# Guess the Replacement: A Minibinder for a YceI-like Domain Protein

The target is a lipid/polyisoprenoid-binding YceI-like domain-containing protein from an unclassified Acidobacteriota.

Target sequence: MSARAMRRTAIAVAMLAAVLYLRDPPWAGRMTSGLRSWEEDPPGTRFRWTFGRATFFIPADATAMTLPLRSVFPGPDGAAVAVDVRVDDRWLATIQLTEPDAWVRPLLPIGRRPTNRRYRRVDLRISRVVPPFMLGVMTGDVLLEGSTVRSLARSE

Starting binder, the first current lead: SEEAYRERGERWIRELRAASGPARERVLRQIYYVFRPKERREGFPPELKREIAALIRDDEAKSPFVRRLREILRE

Predicted complex (target, then binder):
């Protein structure tokens, strides 16, 4: 085996390893999109605002999640604010936020799917956002069931 | 945009002038939660912040929450 051939093989293996790592990164559980910074009010209670869409990740072995949601801006004619919840692009639930300024905490069972990935993607679509801030709804800490990493997610 | 911020502030002012009781508290909570972080206050017309603060002066006596909101609006 020539030194050049050994270098080419090592580079190819490193590139394959990098591709495999990036397809299921261990830090993906901390990734979010469409969520503003954490806020705390009152002390000890934290939440994040969504935009019109939001994405976060949950452990793949979670069998249910409690998704705290609150809307402070009712619809133009008093209509409820709807939150469409999807997991790995499959519809899970649509939550109607009918009572302004009230937290709801639906428990959403998550169907099992065979996967070799660490995380499943949760997407929220909010029926209404408020200009100019483009704020959708408030989300609290997601509580998970069935996951061995449940307590670590809550400590974040 | 500055126009969108002005439109939002003017809408809040109209809502406050028209609302009492629970409806008014809902508007006050909207304003509070939007402006809690200082960066969301940036770019908002200062004269509209002052007008909102004046409109809610009497509400302050009824709720410590409104006092906090008035402090936020003066910052």

Every structure here, and every effect on binding, is computed rather than measured in an experiment.

## Y5H, R29P, R40Y

True or false: the variant carrying Y5H in helix 1, R29P in helix 2 and R40Y in helix 3 would outperform the current lead in predicted binding? False; it is predicted to underperform by a wide margin, so the lead stays. In the lead, the binder's Y5 rests against the target's P132 and F133, R29 forms a salt bridge with D101, and R40 forms one with E39. The new complex is not modelled confidently enough to read its contacts. Losing positive charge beside the target's acids may contribute, but the three replacements can't be separated.

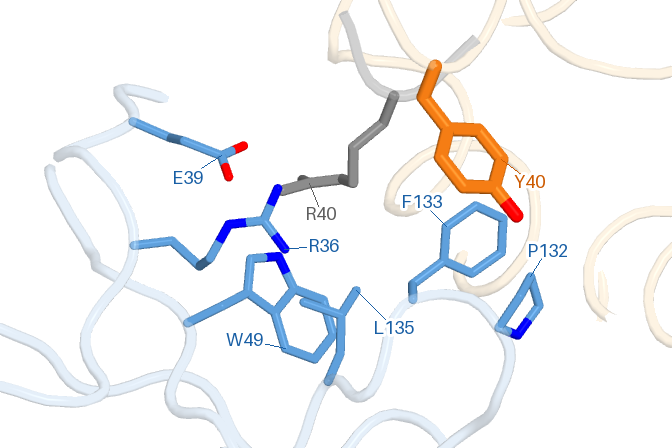
The R40Y replacement laid onto the earlier design's pose, with the old side chain in gray, the new one in orange, and target residues including R36, E39, F133 and L135 in blue. The close-ups each come from a single predicted structure, whose polar contacts are dashed; the text follows the consensus of the predictions, so the two can differ.

## Y5V

If Y5V were adopted on its own in helix 1, would it be worth keeping? No, predicted binding declines sharply, and the lead keeps its tyrosine. Y5 touches the target's P132 and F133; V5 still reaches P132 but loses F133. Valine is smaller and has no aromatic ring, which probably leaves this proline-and-phenylalanine patch poorly covered.

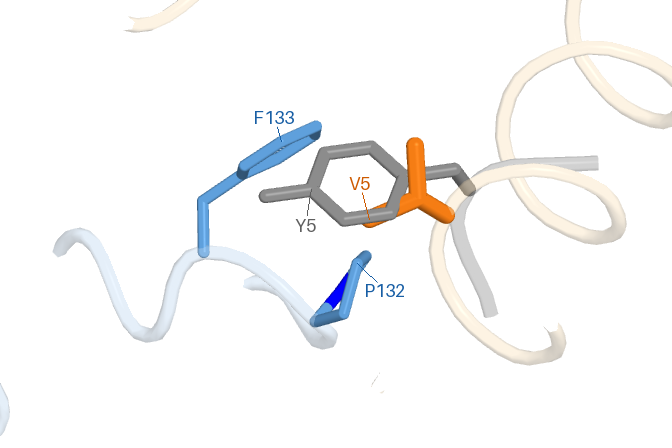
The Y5V replacement beside the target's P132 and F133.

## R8K

Say we engineer R8K into helix 1, one positive side chain for another. Gain, loss, or no real change in predicted binding? Loss, a plain one, and the lead is unchanged. R8 contacts the target's P132 and hydrogen-bonds to the backbone of P131. K8 gives up that hydrogen bond, though it touches P132 and F133. Elsewhere, the binder's W12 loses the target's F73 and F35 loses F133. These shifts don't settle which change matters most.

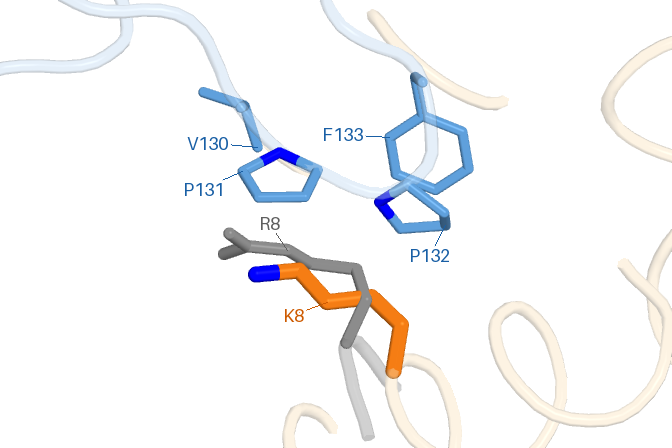
The R8K replacement near the target's P131, P132 and F133.

## R29Y

Any predicted binding penalty from R29Y, in helix 2? Yes, a large one, so arginine stays in the lead. R29 sits close to the target's R70, an unfavorable neighbor, but it also contacts D101 and forms a salt bridge with it. The variant's own pose is too uncertain to read. Still, tyrosine has no positive charge to offer D101, a likely reason for the drop.

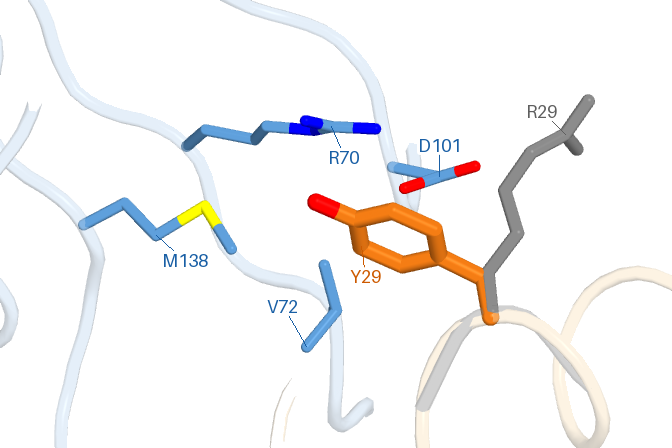
The R29Y replacement laid onto the earlier design's pose, with the target's R70, V72 and D101 nearby.

## Q30R

True or false: the Q30R variant, altered in helix 2, would outperform the current lead in predicted binding? False, it would plainly underperform, and Q30 is retained. The surprise is how much survives: R30 keeps the hydrogen bond to the backbone of the target's V72, keeps its contacts with V72 and F73, and adds P74. At a distance, the binder's W12 loses F73. The local contacts don't explain the decline. A longer side chain with more contacts is not automatically a better one.

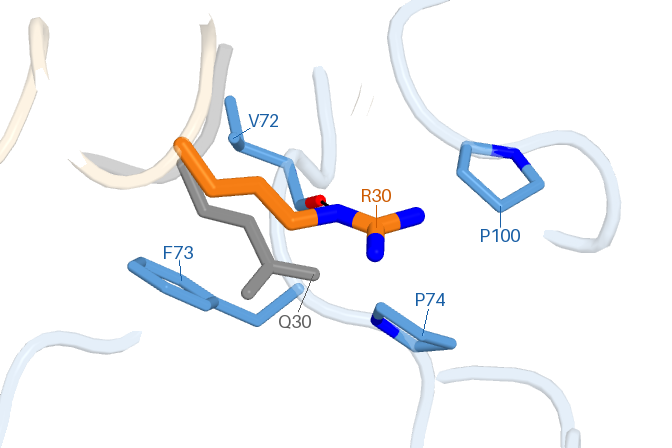
The Q30R replacement near the target's V72, F73 and P74.

## Y5K, Y32L, Y33F

If Y5K in helix 1 were adopted together with Y32L and Y33F in helix 2, would the set be worth keeping? No, predicted binding falls far, and the lead holds. Its Y32 hydrogen-bonds to the target's D41, while Y33 touches F47, R70 and M138 and hydrogen-bonds to R70. Leucine and phenylalanine lack the hydroxyl group that tyrosine brings to such polar neighbors, which may hurt. With no trustworthy pose and Y5 changed too, the blame can't be divided.

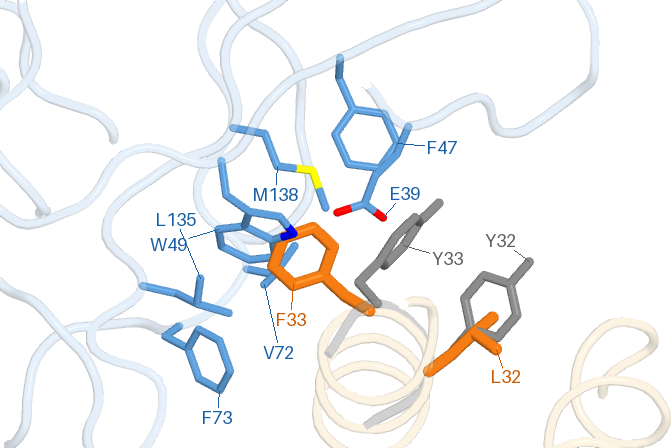
The Y33F and Y32L replacements laid onto the earlier design's pose, with target residues including F47, W49, V72 and M138.

## R8K, R29T, Y32W

Say we engineer R8K into helix 1, with R29T and Y32W in helix 2. Gain, loss, or no real change in predicted binding? Loss, and a large one; the lead stays put. R8K was already unfavorable alone. R29T removes the positive charge that pairs with the target's D101, and Y32W replaces the tyrosine that hydrogen-bonds to D41. Either could add to the harm, but the pose is too uncertain to say how much each contributes.

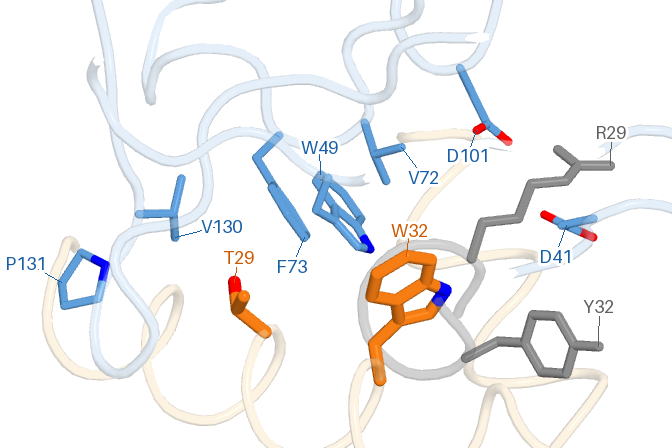
The Y32W and R29T replacements near target residues including D41, V72, F73 and D101.

## R8A, Y33H, R40F

Any predicted binding penalty from combining R8A in helix 1, Y33H in helix 2 and R40F in helix 3? Yes, a heavy one, and none of the three is carried forward. In the lead, R8 hydrogen-bonds to the target's P131 backbone, Y33 lies against F47, R70 and M138, and R40 pairs with E39. Histidine is smaller than tyrosine and may fill the space beside F47 and M138 less well. That is only one candidate, since the variant's contacts are not reliably modelled.

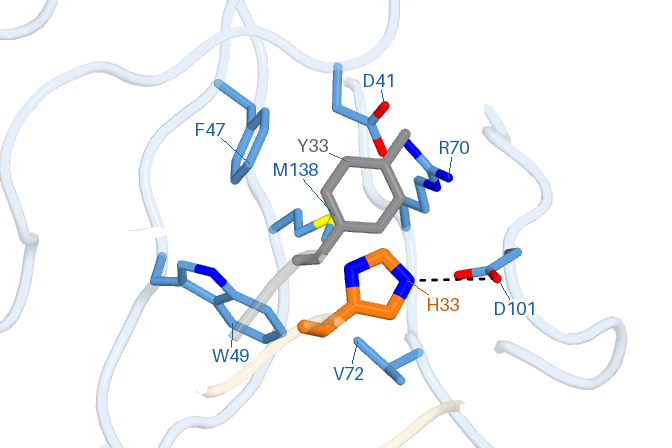
The Y33H replacement near target residues including D41, F47, R70 and M138.

## Y33V, R36Q, R40Q

True or false: the variant with Y33V and R36Q in helix 2 and R40Q in helix 3 would outperform the current lead in predicted binding? False, it would underperform badly, and the lead is untouched. The binder's R36 forms salt bridges with the target's E39 and D41, and R40 also pairs with E39. Glutamine is polar but uncharged, so both replacements weaken the charge match with this acidic stretch. Y33V also removes an aromatic ring. The combined loss is plausible, but its shares are unknown.

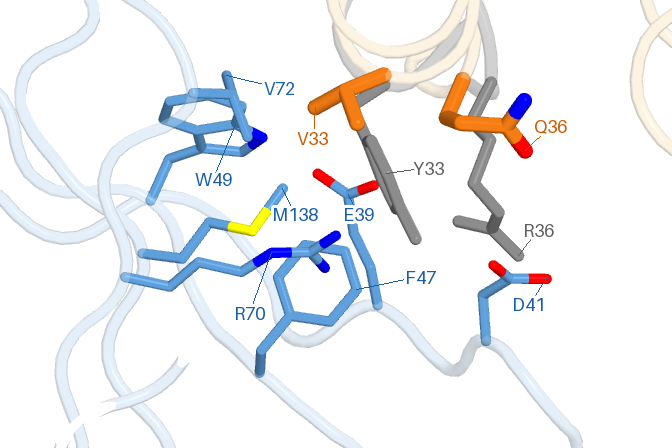
The Y33V and R36Q replacements laid onto the earlier design's pose, with target residues including E39, D41, F47 and R70.

## Y33D

If Y33D were adopted alone in helix 2, would it be worth keeping? No, predicted binding declines steeply, and Y33 remains. An acid near the target's R70 might sound attractive. Yet Y33 also covers F47 and M138, and aspartate is small, charged and without a ring. Giving up that greasy contact probably costs more than an opposite charge could return, though the variant's pose is too uncertain to confirm it.

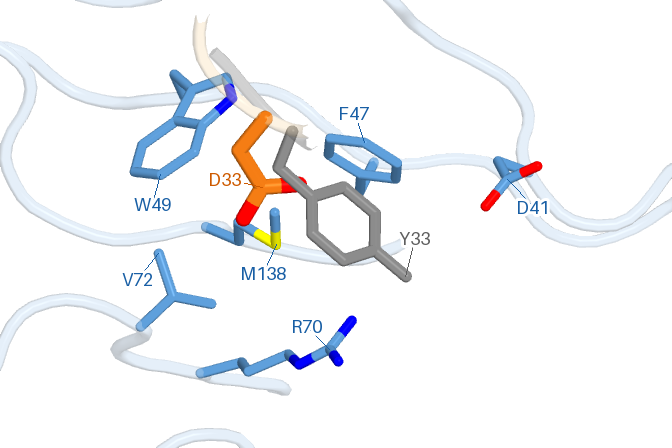
The Y33D replacement laid onto the earlier design's pose, with target residues including D41, F47, R70 and M138.

## R8M

Say we engineer R8M into helix 1. Gain, loss, or no real change in predicted binding? Loss, of plain size, so the lead still carries R8. Methionine keeps contact with the target's P132 but can't supply the side-chain hydrogen bond to P131's backbone. The binder's W12 also loses F73 and F133, while Y33 picks up V72. Whether the local loss or the wider shift matters more is unclear.

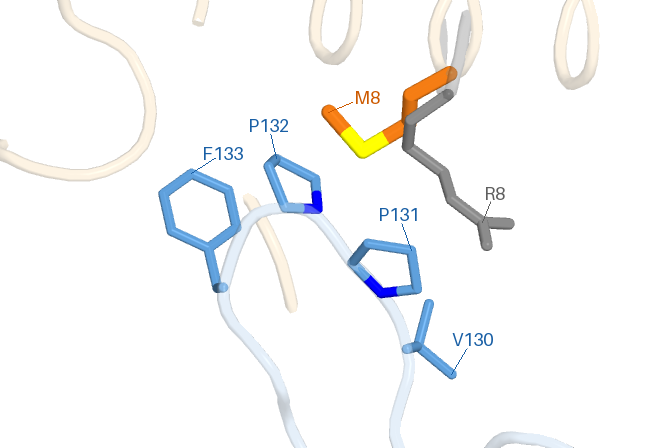
The R8M replacement near the target's P131, P132 and F133.

## P22K, R40F, E42S

Any predicted binding penalty from P22K in helix 2 with R40F and E42S in helix 3? None; it's a bonus, and a plain one. All three replacements enter the current lead. Positions 22 and 42 have no steady target contact before or after. R40 paired with the target's E39 but sat near the positively charged R36; F40 touches R36, F133 and L135 instead. Trading a repelled charge for an aromatic ring beside greasy residues may help, although the trio was only tested together.

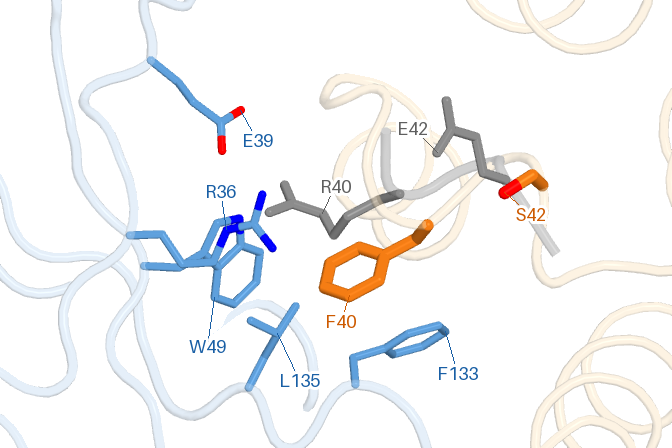
The R40F and E42S replacements, with target residues including R36, E39, F133 and L135.

## L48V

True or false: the L48V variant, altered in helix 4, would outperform the current lead in predicted binding? True, it would plainly outperform it, and V48 joins the lead. Neither leucine nor valine here touches the target. Elsewhere, the model shows the binder's R29 in a salt bridge with D101 and Y32 against D41, while Y33 loses contact with R70. How a distant, slightly smaller side chain would produce those shifts is not something the contacts explain.

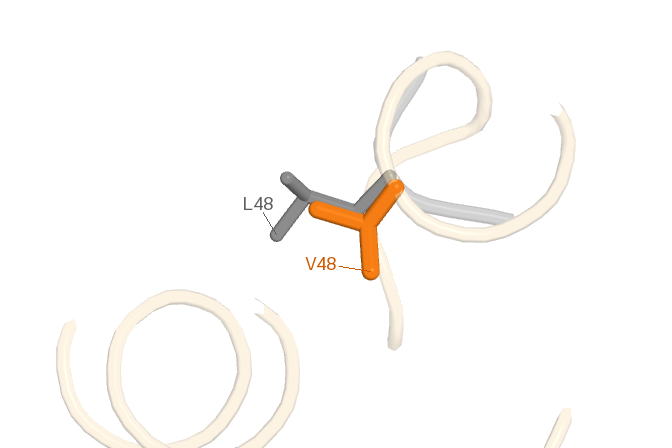
The L48V replacement, with no target residue close enough to be drawn.

## A4L, Q30L, R36L

If A4L in helix 1 were adopted with Q30L and R36L in helix 2, would the set be worth keeping? No, predicted binding drops a long way, and the lead is unchanged. L4 still meets the target's P132, and L30 still meets V72 and F73. The clear local change is at position 36: arginine's salt bridge with E39 and hydrogen bond to E40's backbone disappear, leaving leucine only glancing contact. An uncharged side chain suits this acidic spot poorly, a likely but unisolated cause.

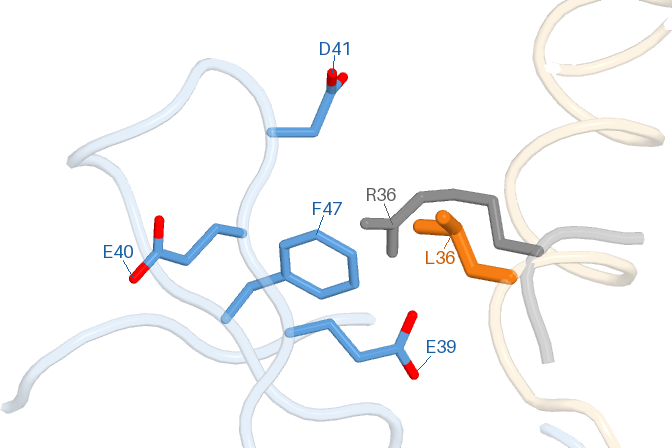
The R36L replacement near the target's E39, E40, D41 and F47.

## Y5R, R26A, R36H

Say we engineer Y5R into helix 1, with R26A and R36H in helix 2. Gain, loss, or no real change in predicted binding? Loss, again large, and the lead goes on without them. Y5 covers the target's P132 and F133, R26 touches P100, and R36 pairs with E39. Swapping an aromatic side chain for a charged one at position 5 seems ill-suited to its greasy neighbors. Still, the three changes came together, and the resulting pose is unreliable.

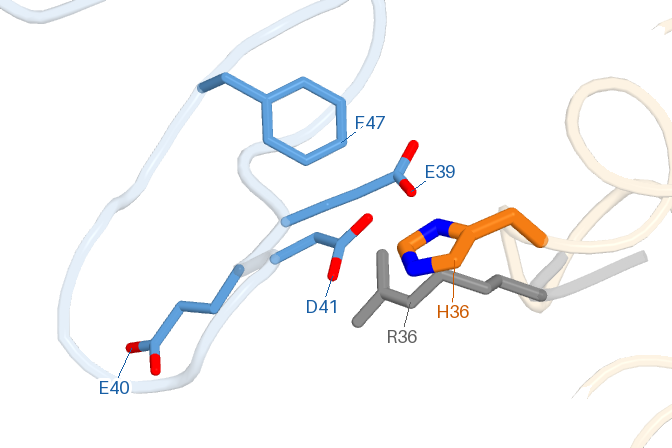
The R36H replacement near the target's E39, E40, D41 and F47.

## R8Q, R26L, F44M

Any predicted binding penalty from R8Q in helix 1, R26L in helix 2 and F44M in a loop? None, and no bonus either; the lead is kept as it was. Q8 still touches the target's P132 and F133 but drops the hydrogen bond to P131's backbone. L26 keeps P100 and adds V72, while M44 loses F133. Gains and losses may offset one another, but the combined test can't show which ones do.

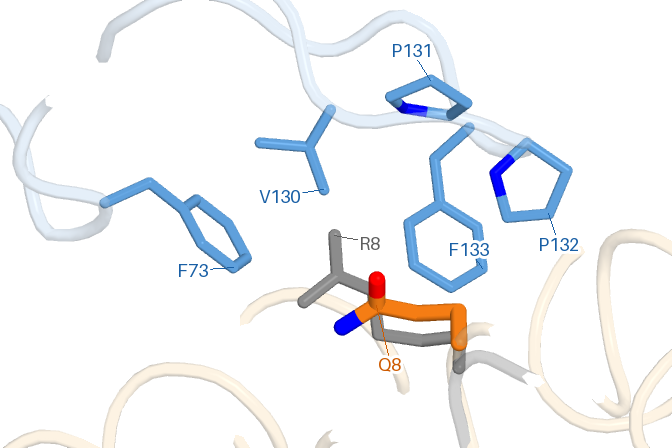
The R8Q replacement, with target residues including P131, P132 and F133.

## R26E, Y32E, Y33R

True or false: the variant with R26E, Y32E and Y33R, all in helix 2, would outperform the current lead in predicted binding? False, it would underperform by a large margin, and the lead stands. Y32 and Y33 both hydrogen-bond to the target's D41, and Y33 also to R70. E32 would bring negative charge toward D41, and R33 positive charge toward R70, so repulsion is a reasonable suspicion. No dependable pose exists to test it.

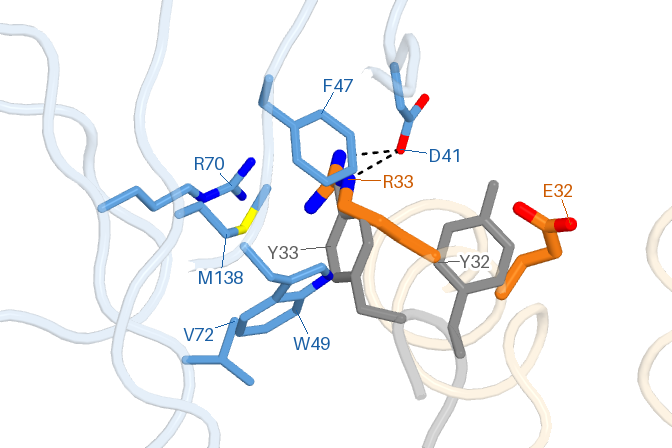
The Y33R and Y32E replacements near target residues including D41, F47, R70 and M138.

## P37N

If P37N were adopted alone, in the loop after helix 2, would it be worth keeping? Not especially; predicted binding barely changes, and the lead retains P37 for now. Proline touches the target's R36, while asparagine hydrogen-bonds to it. The binder's Y33 also gains contact with R70. A polar side chain seems tolerated here, but the new hydrogen bond brings no visible advantage.

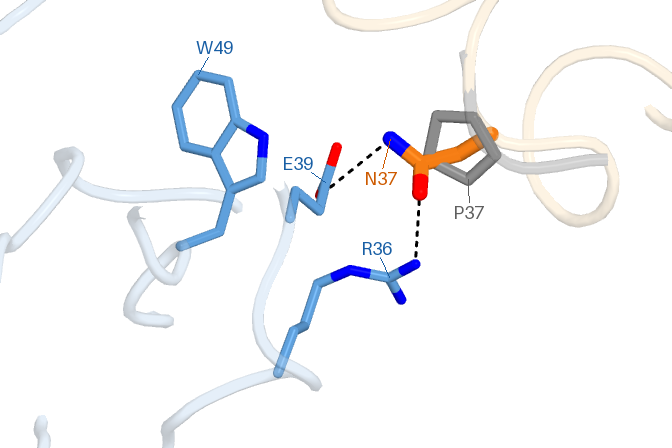
The P37N replacement near the target's R36, E39 and W49.

## R8A, W12F, P37N

Say we engineer R8A and W12F into helix 1 and P37N into the loop after helix 2. Gain, loss, or no real change in predicted binding? Gain, a plain one, and all three enter the lead. A8 has only slight contact with the target's P131, P132 and F133, and F12 keeps F133 while losing F73. N37 again hydrogen-bonds to R36, and Y33 gains W49. Since P37N alone was neutral, the benefit more likely involves R8A, W12F or the combination. Smaller side chains may sit more easily here, but the contacts don't prove it.

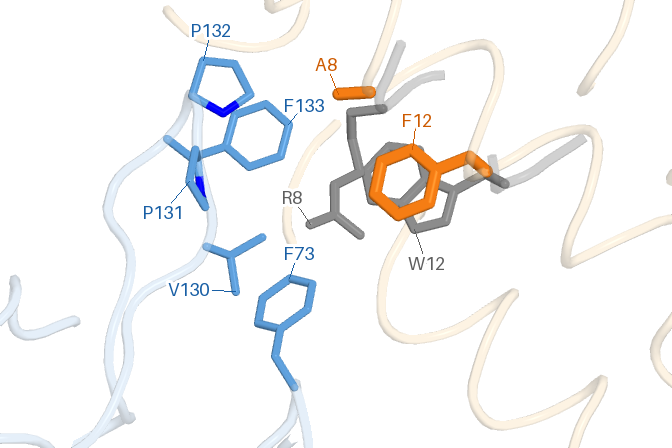
The R8A and W12F replacements, with target residues including F73, P131, P132 and F133.

## The final lead

This last lead is the best design overall, with a large predicted improvement over the start. It carries P22K, R40F, E42S, L48V, R8A, W12F and P37N.

Final binder sequence: SEEAYREAGERFIRELRAASGKARERVLRQIYYVFRNKEFRSGFPPEVKREIAALIRDDEAKSPFVRRLREILRE

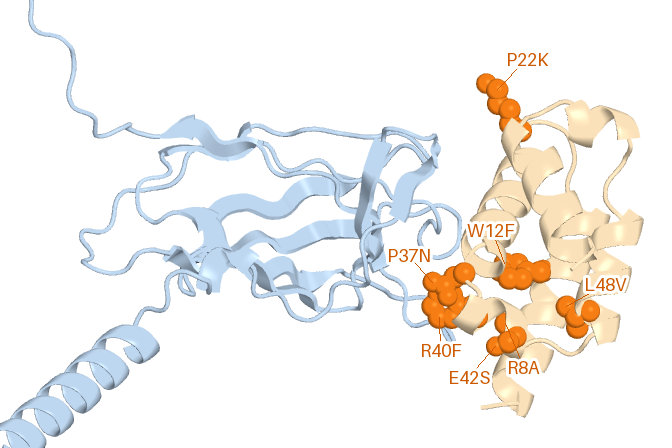
The whole final complex, with the target in pale blue, the binder in pale orange, and side chains that differ from the start shown as orange spheres.

## What this target wants from a binder

The predictions favor a helix 2 that carries both aromatic rings and positive charge. Keep tyrosine at 33, where it meets the target's F47, W49 and M138 and hydrogen-bonds to D41 and R70. Aspartate failed there alone, and every other replacement failed in company. Tyrosine at 32 also looks valuable beside D41, though it was only ever changed within groups.

Keep arginine at 29 for D101; tyrosine there was costly by itself. Arginine at 36 suits E39 and the backbone of E40, with the caution that its replacements were never tested alone. Glutamine at 30 is favored over arginine, even though arginine preserves the local contacts.

Around the target's P132 and F133, the predictions favor tyrosine at 5, and even valine is a poor substitute. Phenylalanine at 12 and 40 belongs to the best design, but each arrived with other changes, and F40 also appeared in a losing group. Position 8 resists a simple rule: lysine and methionine lost alone, glutamine tied in a group, and alanine appeared in both a losing and a winning group. Its hydrogen bond to P131 is therefore not indispensable.

Avoid stripping positive charge from 29 or 36, or aromatic rings from 5 or 33. Position 37 tolerates asparagine. Finally, valine at 48 is a reminder that a residue far from the target can matter in the predictions without its contacts revealing why.